User: I want to learn what makes a minibinder better against one target, a PIN-family toxin component of a toxin-antitoxin system from Chryseotalea sp. WA131a. What are the two starting sequences?

Expert: Both chains are numbered sequentially from their first residue.
Target: MMKRNFFVFDTNALISAFLVKNSTSDKAFRKAIERGALAISEAAITEFLEVLWRPKFDAYFTPEERIEIIKEVERYAVTFSASEHINASTDPDDNLFLELALAANADCIISGDPHLRTLHPFRGIPIYSASDFLRLF
Starting binder: PPPPIISEEEWKILFIILKVIAVFIEKGEDLDEAEEILRKLLKKVKSSKPINPIQKIILITVLEKLLKLVEKKKEER

Co-folded model of the target and the binder:
């Protein structure tokens, strides 16, 4: 049985993929879906939707564009149900991505968040910036 | 496992409908009709029993965000 690659993007890394065409984040997202799939969970998609619709993104996305972004993310995502509670970061929003990565047996987590990045490697799972991910995969 | 309520084809069509509605709302057009359609869809999604939890979260969130946008656009009239 061939193993499929699974990649976890934190919320900001995923939104950043759609802000600027051909950015490092865009290239990382495109590489991840070429090499495998995004891993998501109910908690991860809930946070992504909440952040994506914040008013600060009105300058970058129309409502139609937000709907298209959601379609693209859902198209390339595989859903996992996290069962292990992780309290490795003081930020609860970080822990949901660690829980997801464990449930998916993810190949890596892509994040620019210093709190997540300092946990690299988390139980054998690398935590890379988008630029590190592009160099190493 | 229960069969999916929303087929892949129905899922694609639903996103097309939501994008079209979003465009009309941004233009301030047909706001009362848009609101009626969105509320009916939201009621159906919330009442659906076996539905993919991710799809359910997505649909409820998008429908609620579009309803808020309709309200905002009506206030701007």
């Amino acid at each position: 049985m061939m193993k499929r690659n699974f990649f976890v993007f934190d919320t900001n890394a995923l939104i950043s993929a759609f802000l600027v065409k051909n950015s490092t984040s865009d290239k990382a997202f495109r590489k991840a879906i070429e090499r495998g799939a995004l891993a998501i969970s109910e908690a991860a998609i809930t946070e992504f939707l909440e952040v994506l619709w914040r008013p600060k993104f009105d300058a970058y996305f129309t409502p139609e564009e937000r709907i298209e972004i959601i379609k693209e993310v859902e198209r390339y995502a595989v859903t996992f149900s996290a069962s292990e509670h992780i309290n490795a970061s003081t930020d609860p929003d970080d822990n949901l991505f660690l829980e997801l990565a464990l449930a998916a047996n993810a190949d890596c987590i892509i994040s620019g968040d210093p709190h997540l990045r300092t946990l690299h490697p988390f139980r054998g799972i690398p935590i890379y910036s988008a630029s590190d991910f592009l160099r190493l995969f | 496992p229960p069969p999916p309520i929303i087929s892949e084809e129905e899922w694609k069509i639903l996103f097309i409908i939501l994008k079209v509605i979003a465009v009309f709302i941004e233009k301030g057009e047909d706001l009362d009709e848009a609101e009626e359609i969105l509320r009916k869809l939201l009621k159906k999604v919330k009442s659906s029993k076996p539905i993919n939890p991710i799809q359910k979260i997505i649909l409820i969130t998008v429908l609620e965000k579009l309803l808020k946008l309709v309200e905002k656009k009506k206030e701007e009239r």

User: Where does the binder sit, and how solid is the evidence?

Expert: Helices 1 and 3 of the 77-residue binder lie on a mostly helical face of the target. That face mixes greasy residues (the target's I45, L49, W53, I67, I70) with many acids (E42, E50, E64, E68, E74) and one nearby base, K71. Helix 1 of the binder covers the stretch from P63 to E74, while helix 3 mainly spans I40 to W53 and also reaches I67, I70 and E74. Every structure here is a model, and every outcome is a computed change in binding, not a measurement.

User: Take I57M+L69Y, both on helix 3. What happens?

Expert: This mutant comes out far behind the starting design in the prediction, so the start remains the current lead. I57 packs on the target's E42 and I45; M57 keeps both and adds T46. L69 rests on P63, whereas Y69 also reaches W53 and hydrogen-bonds to D58 and R66. Elsewhere, W11 loses its hydrogen bond to E74 and I54 loses I40. The new contacts don't explain so large a drop, and the two mutations can't be separated.

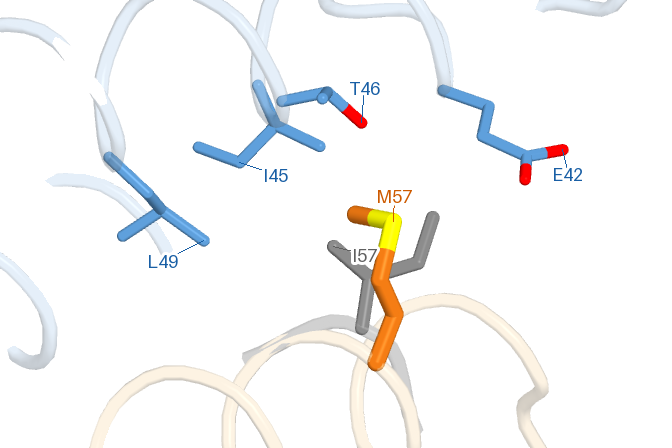
Close-up of I57M, with the old side chain in gray, the new one in orange and the target's E42, I45, T46 and L49 in blue. The close-ups each come from a single predicted structure, whose polar contacts are dashed; the description keeps to bonds found in a majority of the models.

User: What about L18V+E26P on helix 1, with Q55K on helix 3?

Expert: Predicted affinity is lower than the current lead's, and the binder shifts on the target. V18 packs on the target's P63, E64 and I67, where L18 only grazes I67. P26 loses E26's contact with P63, and K55 finds no lasting partner. I5 and E8 pick up contacts with E74 and K71, but W11 comes away from E74 altogether. Losing that large aromatic contact may contribute, though which mutation causes the shift is unclear.

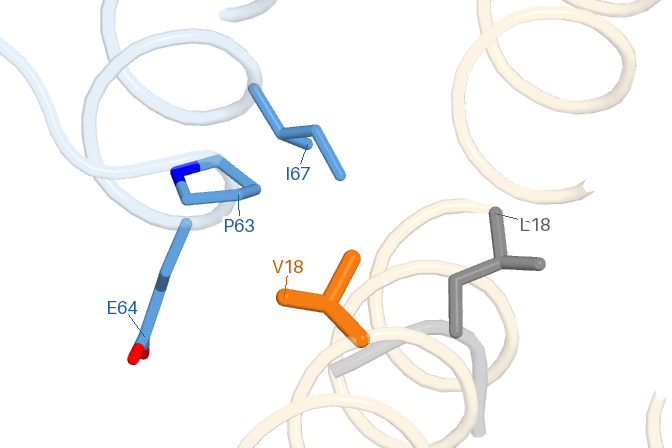
Close-up of L18V, the old binder laid onto the new pose, with the target's P63, E64 and I67.

User: Next is I54T+K65L+L69M, all on helix 3.

Expert: It underperforms the current lead in silico by a wide margin. I54 packs on the target's I40, E42 and T79; T54 keeps I40 and gains a hydrogen bond to T79, but loses E42. L65 still covers W53 and adds L49, while M69 trades P63 for W53. On helix 1, K19 and A22 both lose E64. Threonine's smaller, more polar side chain probably fills this spot less well, but the other two mutations may share the blame.

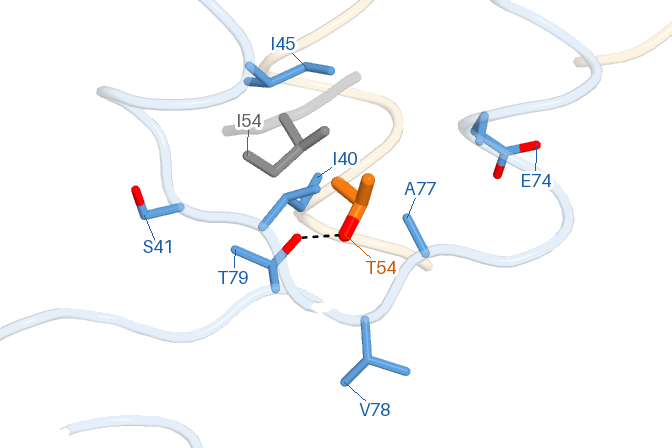
Close-up of I54T, with the target's I40, S41, I45, E74, A77, V78 and T79.

User: How does F15L on helix 1 fare when paired with K65R on helix 3?

Expert: The prediction hardly moves, so the current lead stays. F15 packs on the target's I67, I70 and K71, and L15 holds only K71. R65 stays on W53 just as K65 does, and L66 loses I67. Leucine is still greasy, which may be why the thinner contact is tolerated.

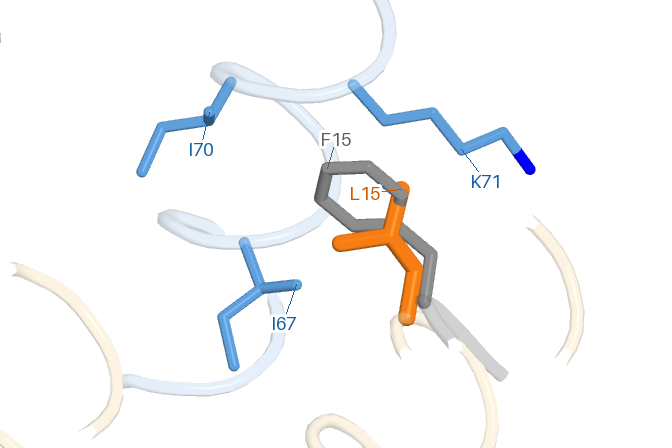
Close-up of F15L, with the target's I67, I70 and K71.

User: And P53A+I58V, both on helix 3?

Expert: This mutant is predicted to bind worse than the current lead. P53 packs on the target's E42, which A53 scarcely reaches. I58 spans I70 and E74, and V58 keeps only I70. Both new side chains are smaller, so lost packing is a plausible cause, but the pair doesn't show which loss matters more.

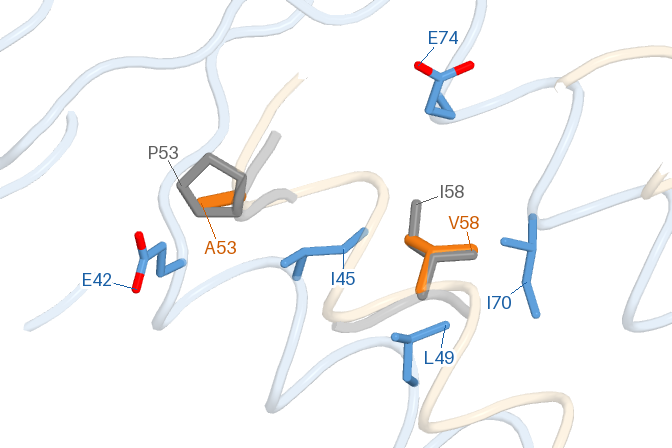
Close-up of I58V and P53A, with the target's E42, I45, L49, I70 and E74.

User: What does A22K on helix 1 do alongside I57Y+K65N on helix 3?

Expert: Predicted affinity is far lower, and the model no longer settles on a trustworthy placement. In the current lead, A22 nestles against the target's P63 and E64, I57 against E42 and I45, and K65 against W53. No new contacts can be read with confidence. Two of the mutations put much bulkier side chains into packed spots, which may be what upsets the fit.

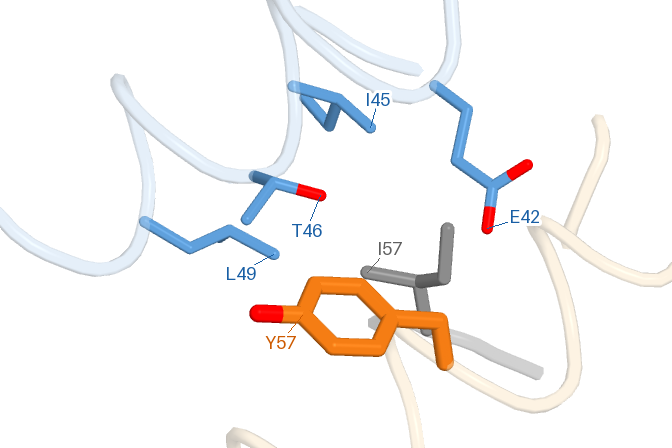
Close-up of I57Y, with the target's E42, I45, T46 and L49.

User: Try W11R+L18M on helix 1 with K65F on helix 3.

Expert: It comes out far behind the current lead in the prediction, and the pose shifts. W11 packs on the target's E74 and hydrogen-bonds to it; R11 makes no lasting contact, despite a charge opposite to that of E74. M18 packs on E64 and I67, and F65 stays on W53. F15, though, loses I67, I70 and K71 together. Swapping a large aromatic for a charged chain at 11 may loosen this end of helix 1, but the trio can't prove it.

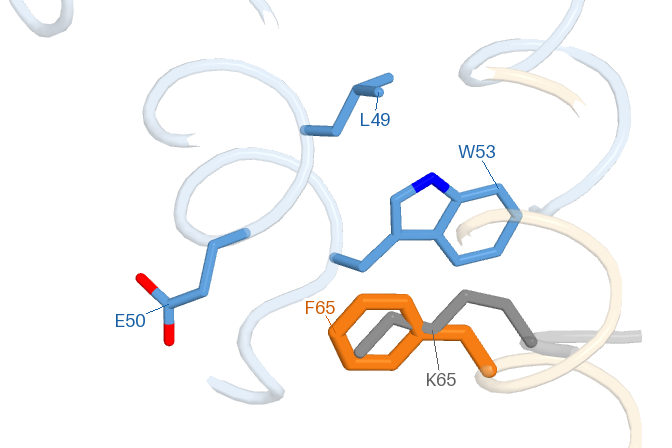
Close-up of K65F, with the target's L49, E50 and W53.

User: Now E26R on helix 1 plus V62Y on helix 3?

Expert: This mutant is expected to reduce affinity severely, and its placement is unreliable. In the current lead, E26 packs on the target's P63 and V62 on I67. What R26 and Y62 touch can't be stated with confidence. Tyrosine is much larger than valine, so crowding at 62 is one possible reason, but this pairing alone doesn't clear E26R.

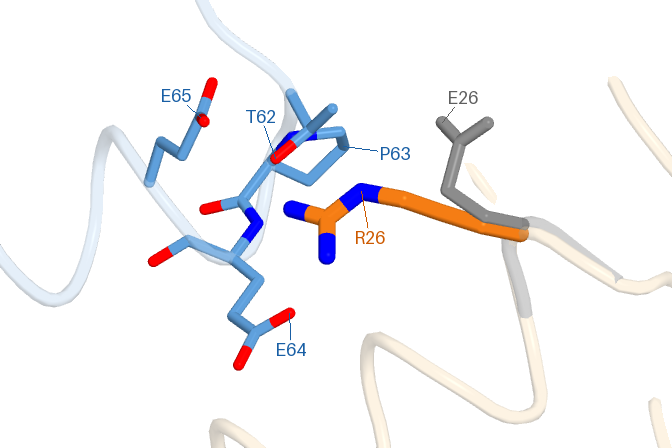
Close-up of E26R, the variant laid onto the earlier design's pose, with the target's T62, P63, E64 and E65.

User: What about W11F+F15M, both on helix 1?

Expert: It outperforms the current lead in silico and replaces it. F11 keeps W11's packing on the target's E74 but not its hydrogen bond. M15 holds I70 and K71, giving up I67. Q55 now hydrogen-bonds to E74, perhaps making up for the one lost at 11, while E8 comes near E74 with the same negative charge. The contacts alone don't clearly account for the gain, and it belongs to the pair.

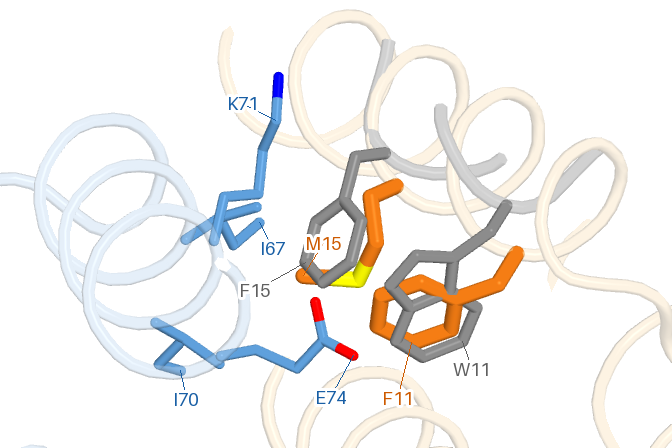
Close-up of F15M and W11F, with the target's I67, I70, K71 and E74.

User: On that new lead, what does V20I on helix 1 do together with K65R on helix 3?

Expert: Predicted affinity is essentially unchanged, and neither mutation is carried forward. Residue 20 has no steady contact with the target either before or after. R65 packs on the target's W53 as K65 does. Lysine and arginine are both long and positive, which probably makes them interchangeable here.

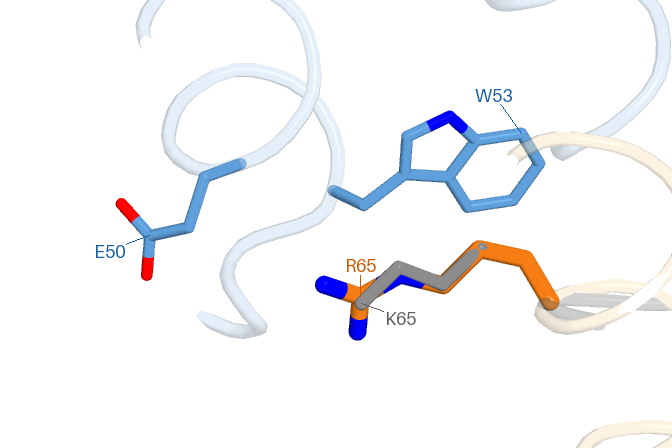
Close-up of K65R, with the target's E50 and W53.

User: And E8I+M15S, both on helix 1?

Expert: The mutant is predicted to bind worse than the current lead. I8 removes the negative charge near the target's E74 but makes no steady contact of its own. M15 packs on I70 and K71, and S15 keeps only K71. Serine is small and polar, so the weaker grip on greasy I70 is a likely cause, with E8I also in play.

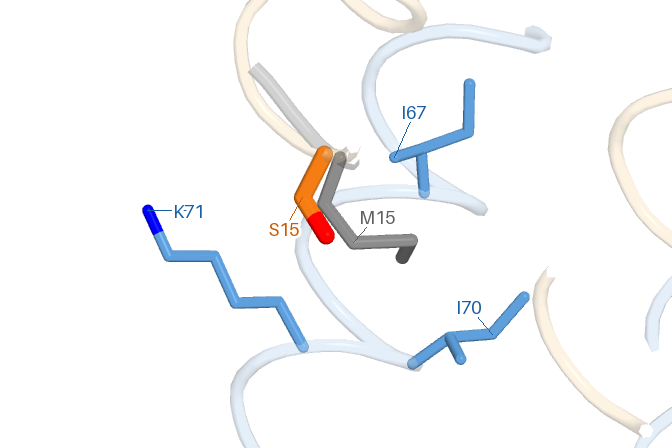
Close-up of M15S, with the target's I67, I70 and K71.

User: How about F11Y+A22D, again on helix 1?

Expert: It falls far behind the current lead in the prediction, and the pose shifts. F11 loses the target's E74 on becoming Y11, and A22 loses P63 and E64 on becoming D22. M15 also lets go of I70 and K71, while L14 and L18 pick up K71 and E64. Placing an acid where A22 sits beside the target's E64 invites repulsion, a reasonable suspect, though F11Y may contribute.

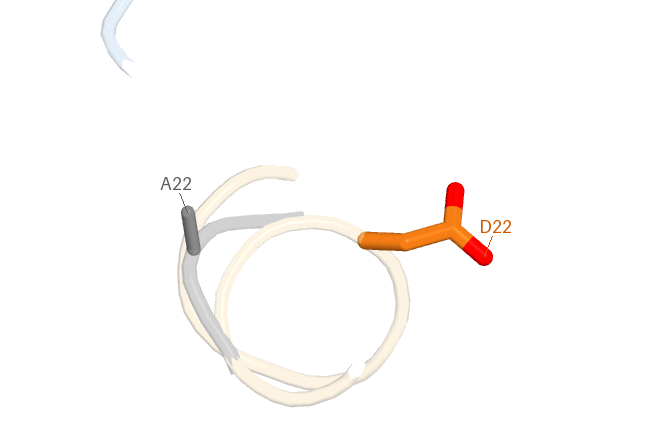
Close-up of A22D, the old binder laid onto the new pose, with no target residue close enough to be drawn.

User: Consider V23E on helix 1, N52V in the loop before helix 3, and L66E on helix 3.

Expert: Predicted affinity is much lower than the current lead's. V23 packs on the target's E64, which E23 hardly meets. V52 loses N52's faint touches on E74 and T79. L66 packs on I67, and E66 only brushes it. An acid facing E64 and another facing greasy I67 both look ill-suited, but their shares of the loss are unknown.

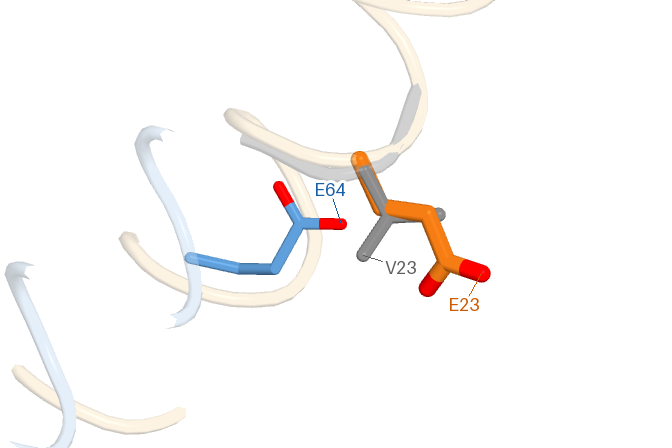
Close-up of V23E, with the target's E64.

User: What happens with E8D on helix 1 and Q55K on helix 3?

Expert: The prediction stays about level with the current lead, which is kept. E8 sits near the target's E74 with a matching charge, and D8 makes no steady contact. Q55's hydrogen bond to E74 becomes a salt bridge from K55. One polar link replaces another, which may be why little changes.

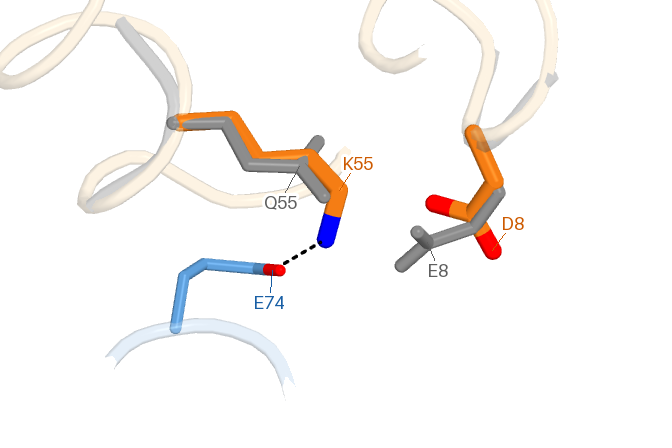
Close-up of Q55K and E8D, with the target's E74.

User: Now E26R on helix 1, with P53K+L63I on helix 3?

Expert: This mutant comes out ahead in the prediction and becomes the current lead. E26 packs only on the target's P63; R26 covers T62, P63 and E64 and forms a salt bridge with E64. K53 just grazes E42, as P53 does in the previous lead, and residue 63 has no steady contact either way. K65 gains a salt bridge with E50, L66 packs on W53, and K19 loses I67. Opposite charges at 26 and E64 offer the clearest reason, though the three mutations arrive together.

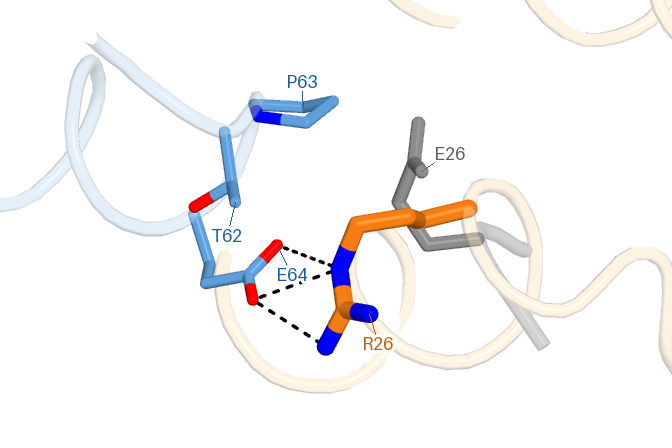
Close-up of E26R, with the target's T62, P63 and E64.

User: From there, what do M15L on helix 1 and K53P on helix 3 do?

Expert: Predicted affinity is about the same, so M15 and K53 stay. M15 packs on the target's I70 and K71, while L15 keeps K71 alone. P53 grazes E42 just as K53 does, and Q55 loses its packing on E74. Methionine and leucine are both greasy, which may explain the tolerance at 15.

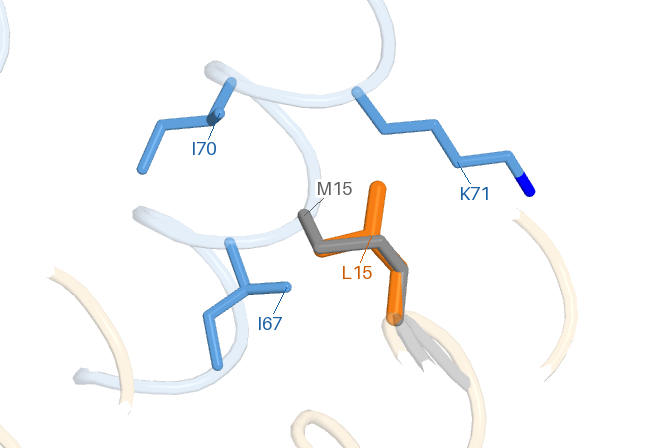
Close-up of M15L, with the target's I67, I70 and K71.

User: Then K65R+L66W+L69A, all on helix 3?

Expert: It underperforms the current lead in silico by a large margin. R65 stays on the target's W53 but loses K65's salt bridge with E50. W66 moves from W53 to I67, and A69 drops L69's contact with P63. R26 also loses P63. Alanine is probably too small to replace leucine at 69, but the bulky tryptophan may be equally to blame.

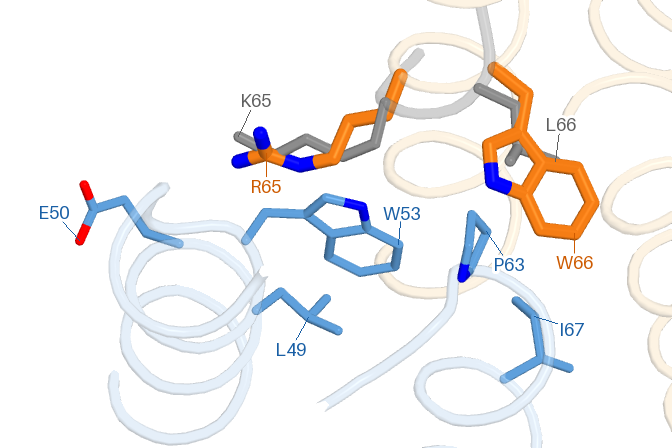
Close-up of L66W and K65R, with the target's L49, E50, W53, P63 and I67.

User: What about R26L on helix 1 with Q55M+L66Q on helix 3?

Expert: The mutant is predicted to bind far worse, with no dependable placement. The current lead has R26 in a salt bridge with the target's E64, Q55 hydrogen-bonded to E74, and L66 packed on W53. Leucine and methionine can't offer those polar links, and glutamine is less greasy than leucine. Any of these could matter, and the new contacts are too uncertain to help.

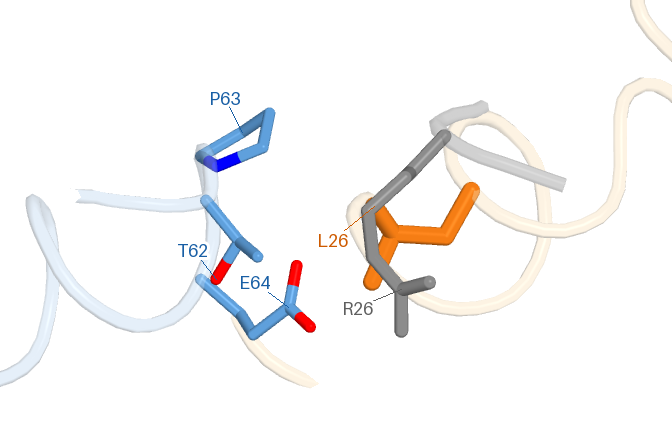
Close-up of R26L, the variant laid onto the earlier design's pose, with the target's T62, P63 and E64.

User: And K19Y+V23K, both on helix 1?

Expert: The prediction shows no real change, and the current lead stands. K19 packs on the target's E64 and has a salt bridge with E68; Y19 packs on both but gives up the charge pairing. K23 stays on E64, as V23 does. Q55 loses its packing on E74, and I58 loses I45. Lysine's positive charge near E64 may offset what leaves position 19.

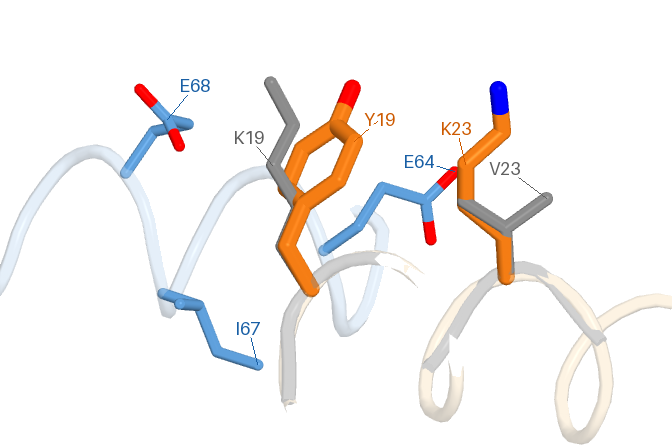
Close-up of K19Y and V23K, with the target's E64, I67 and E68.

User: Which design is best overall, then?

Expert: The mutant that brought in E26R+P53K+L63I on top of W11F+F15M. It is predicted to bind better than the starting design, and its modelled interface is confident.
Best design: PPPPIISEEEFKILMIILKVIAVFIRKGEDLDEAEEILRKLLKKVKSSKPINKIQKIILITVIEKLLKLVEKKKEER

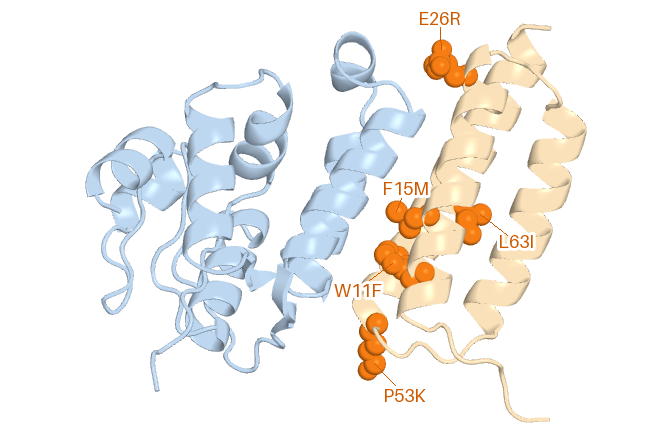
The whole final complex, target in pale blue and binder in pale orange, with the side chains that differ from the start as orange spheres.

User: So what does this target want from a binder?

Expert: The predictions favor a greasy core with basic residues placed against the target's acids. On helix 1, position 11 suits W or F against E74; R and Y appear only in mutants that fall far behind. Position 15 accepts F, M or L near I70 and K71, while S comes with a loss. Position 22 seems to need a small residue such as A beside P63 and E64, since K and D both accompany large drops.

Position 26 is the best place for an arginine, facing E64, although E26R also appears in a failing mutant with V62Y, so it can't rescue every combination. Positions 19 and 23 are more forgiving: K19Y and V23K together cost little, but an acid at 23 is best avoided.

On helix 3, the predictions favor keeping I54, I57 and I58 over E42, I45 and I70, V62 on I67, and L66 and L69 around W53, I67 and P63. Every replacement tried at these positions sits in a mutant that comes out behind, though always with other mutations. Position 55 works best with a polar partner for E74: Q is safe, and K is tolerated in one mutant but not in another. At 65, K or R suits W53, and K can also pair with E50.

Above all, avoid adding acids near E64, bulk in tight spots, or small and polar side chains where greasy ones pack. Positions with no steady contact, such as 20 and 63, offer little direct leverage. Because most mutations were tried in groups, these are leanings from predictions, not proven rules.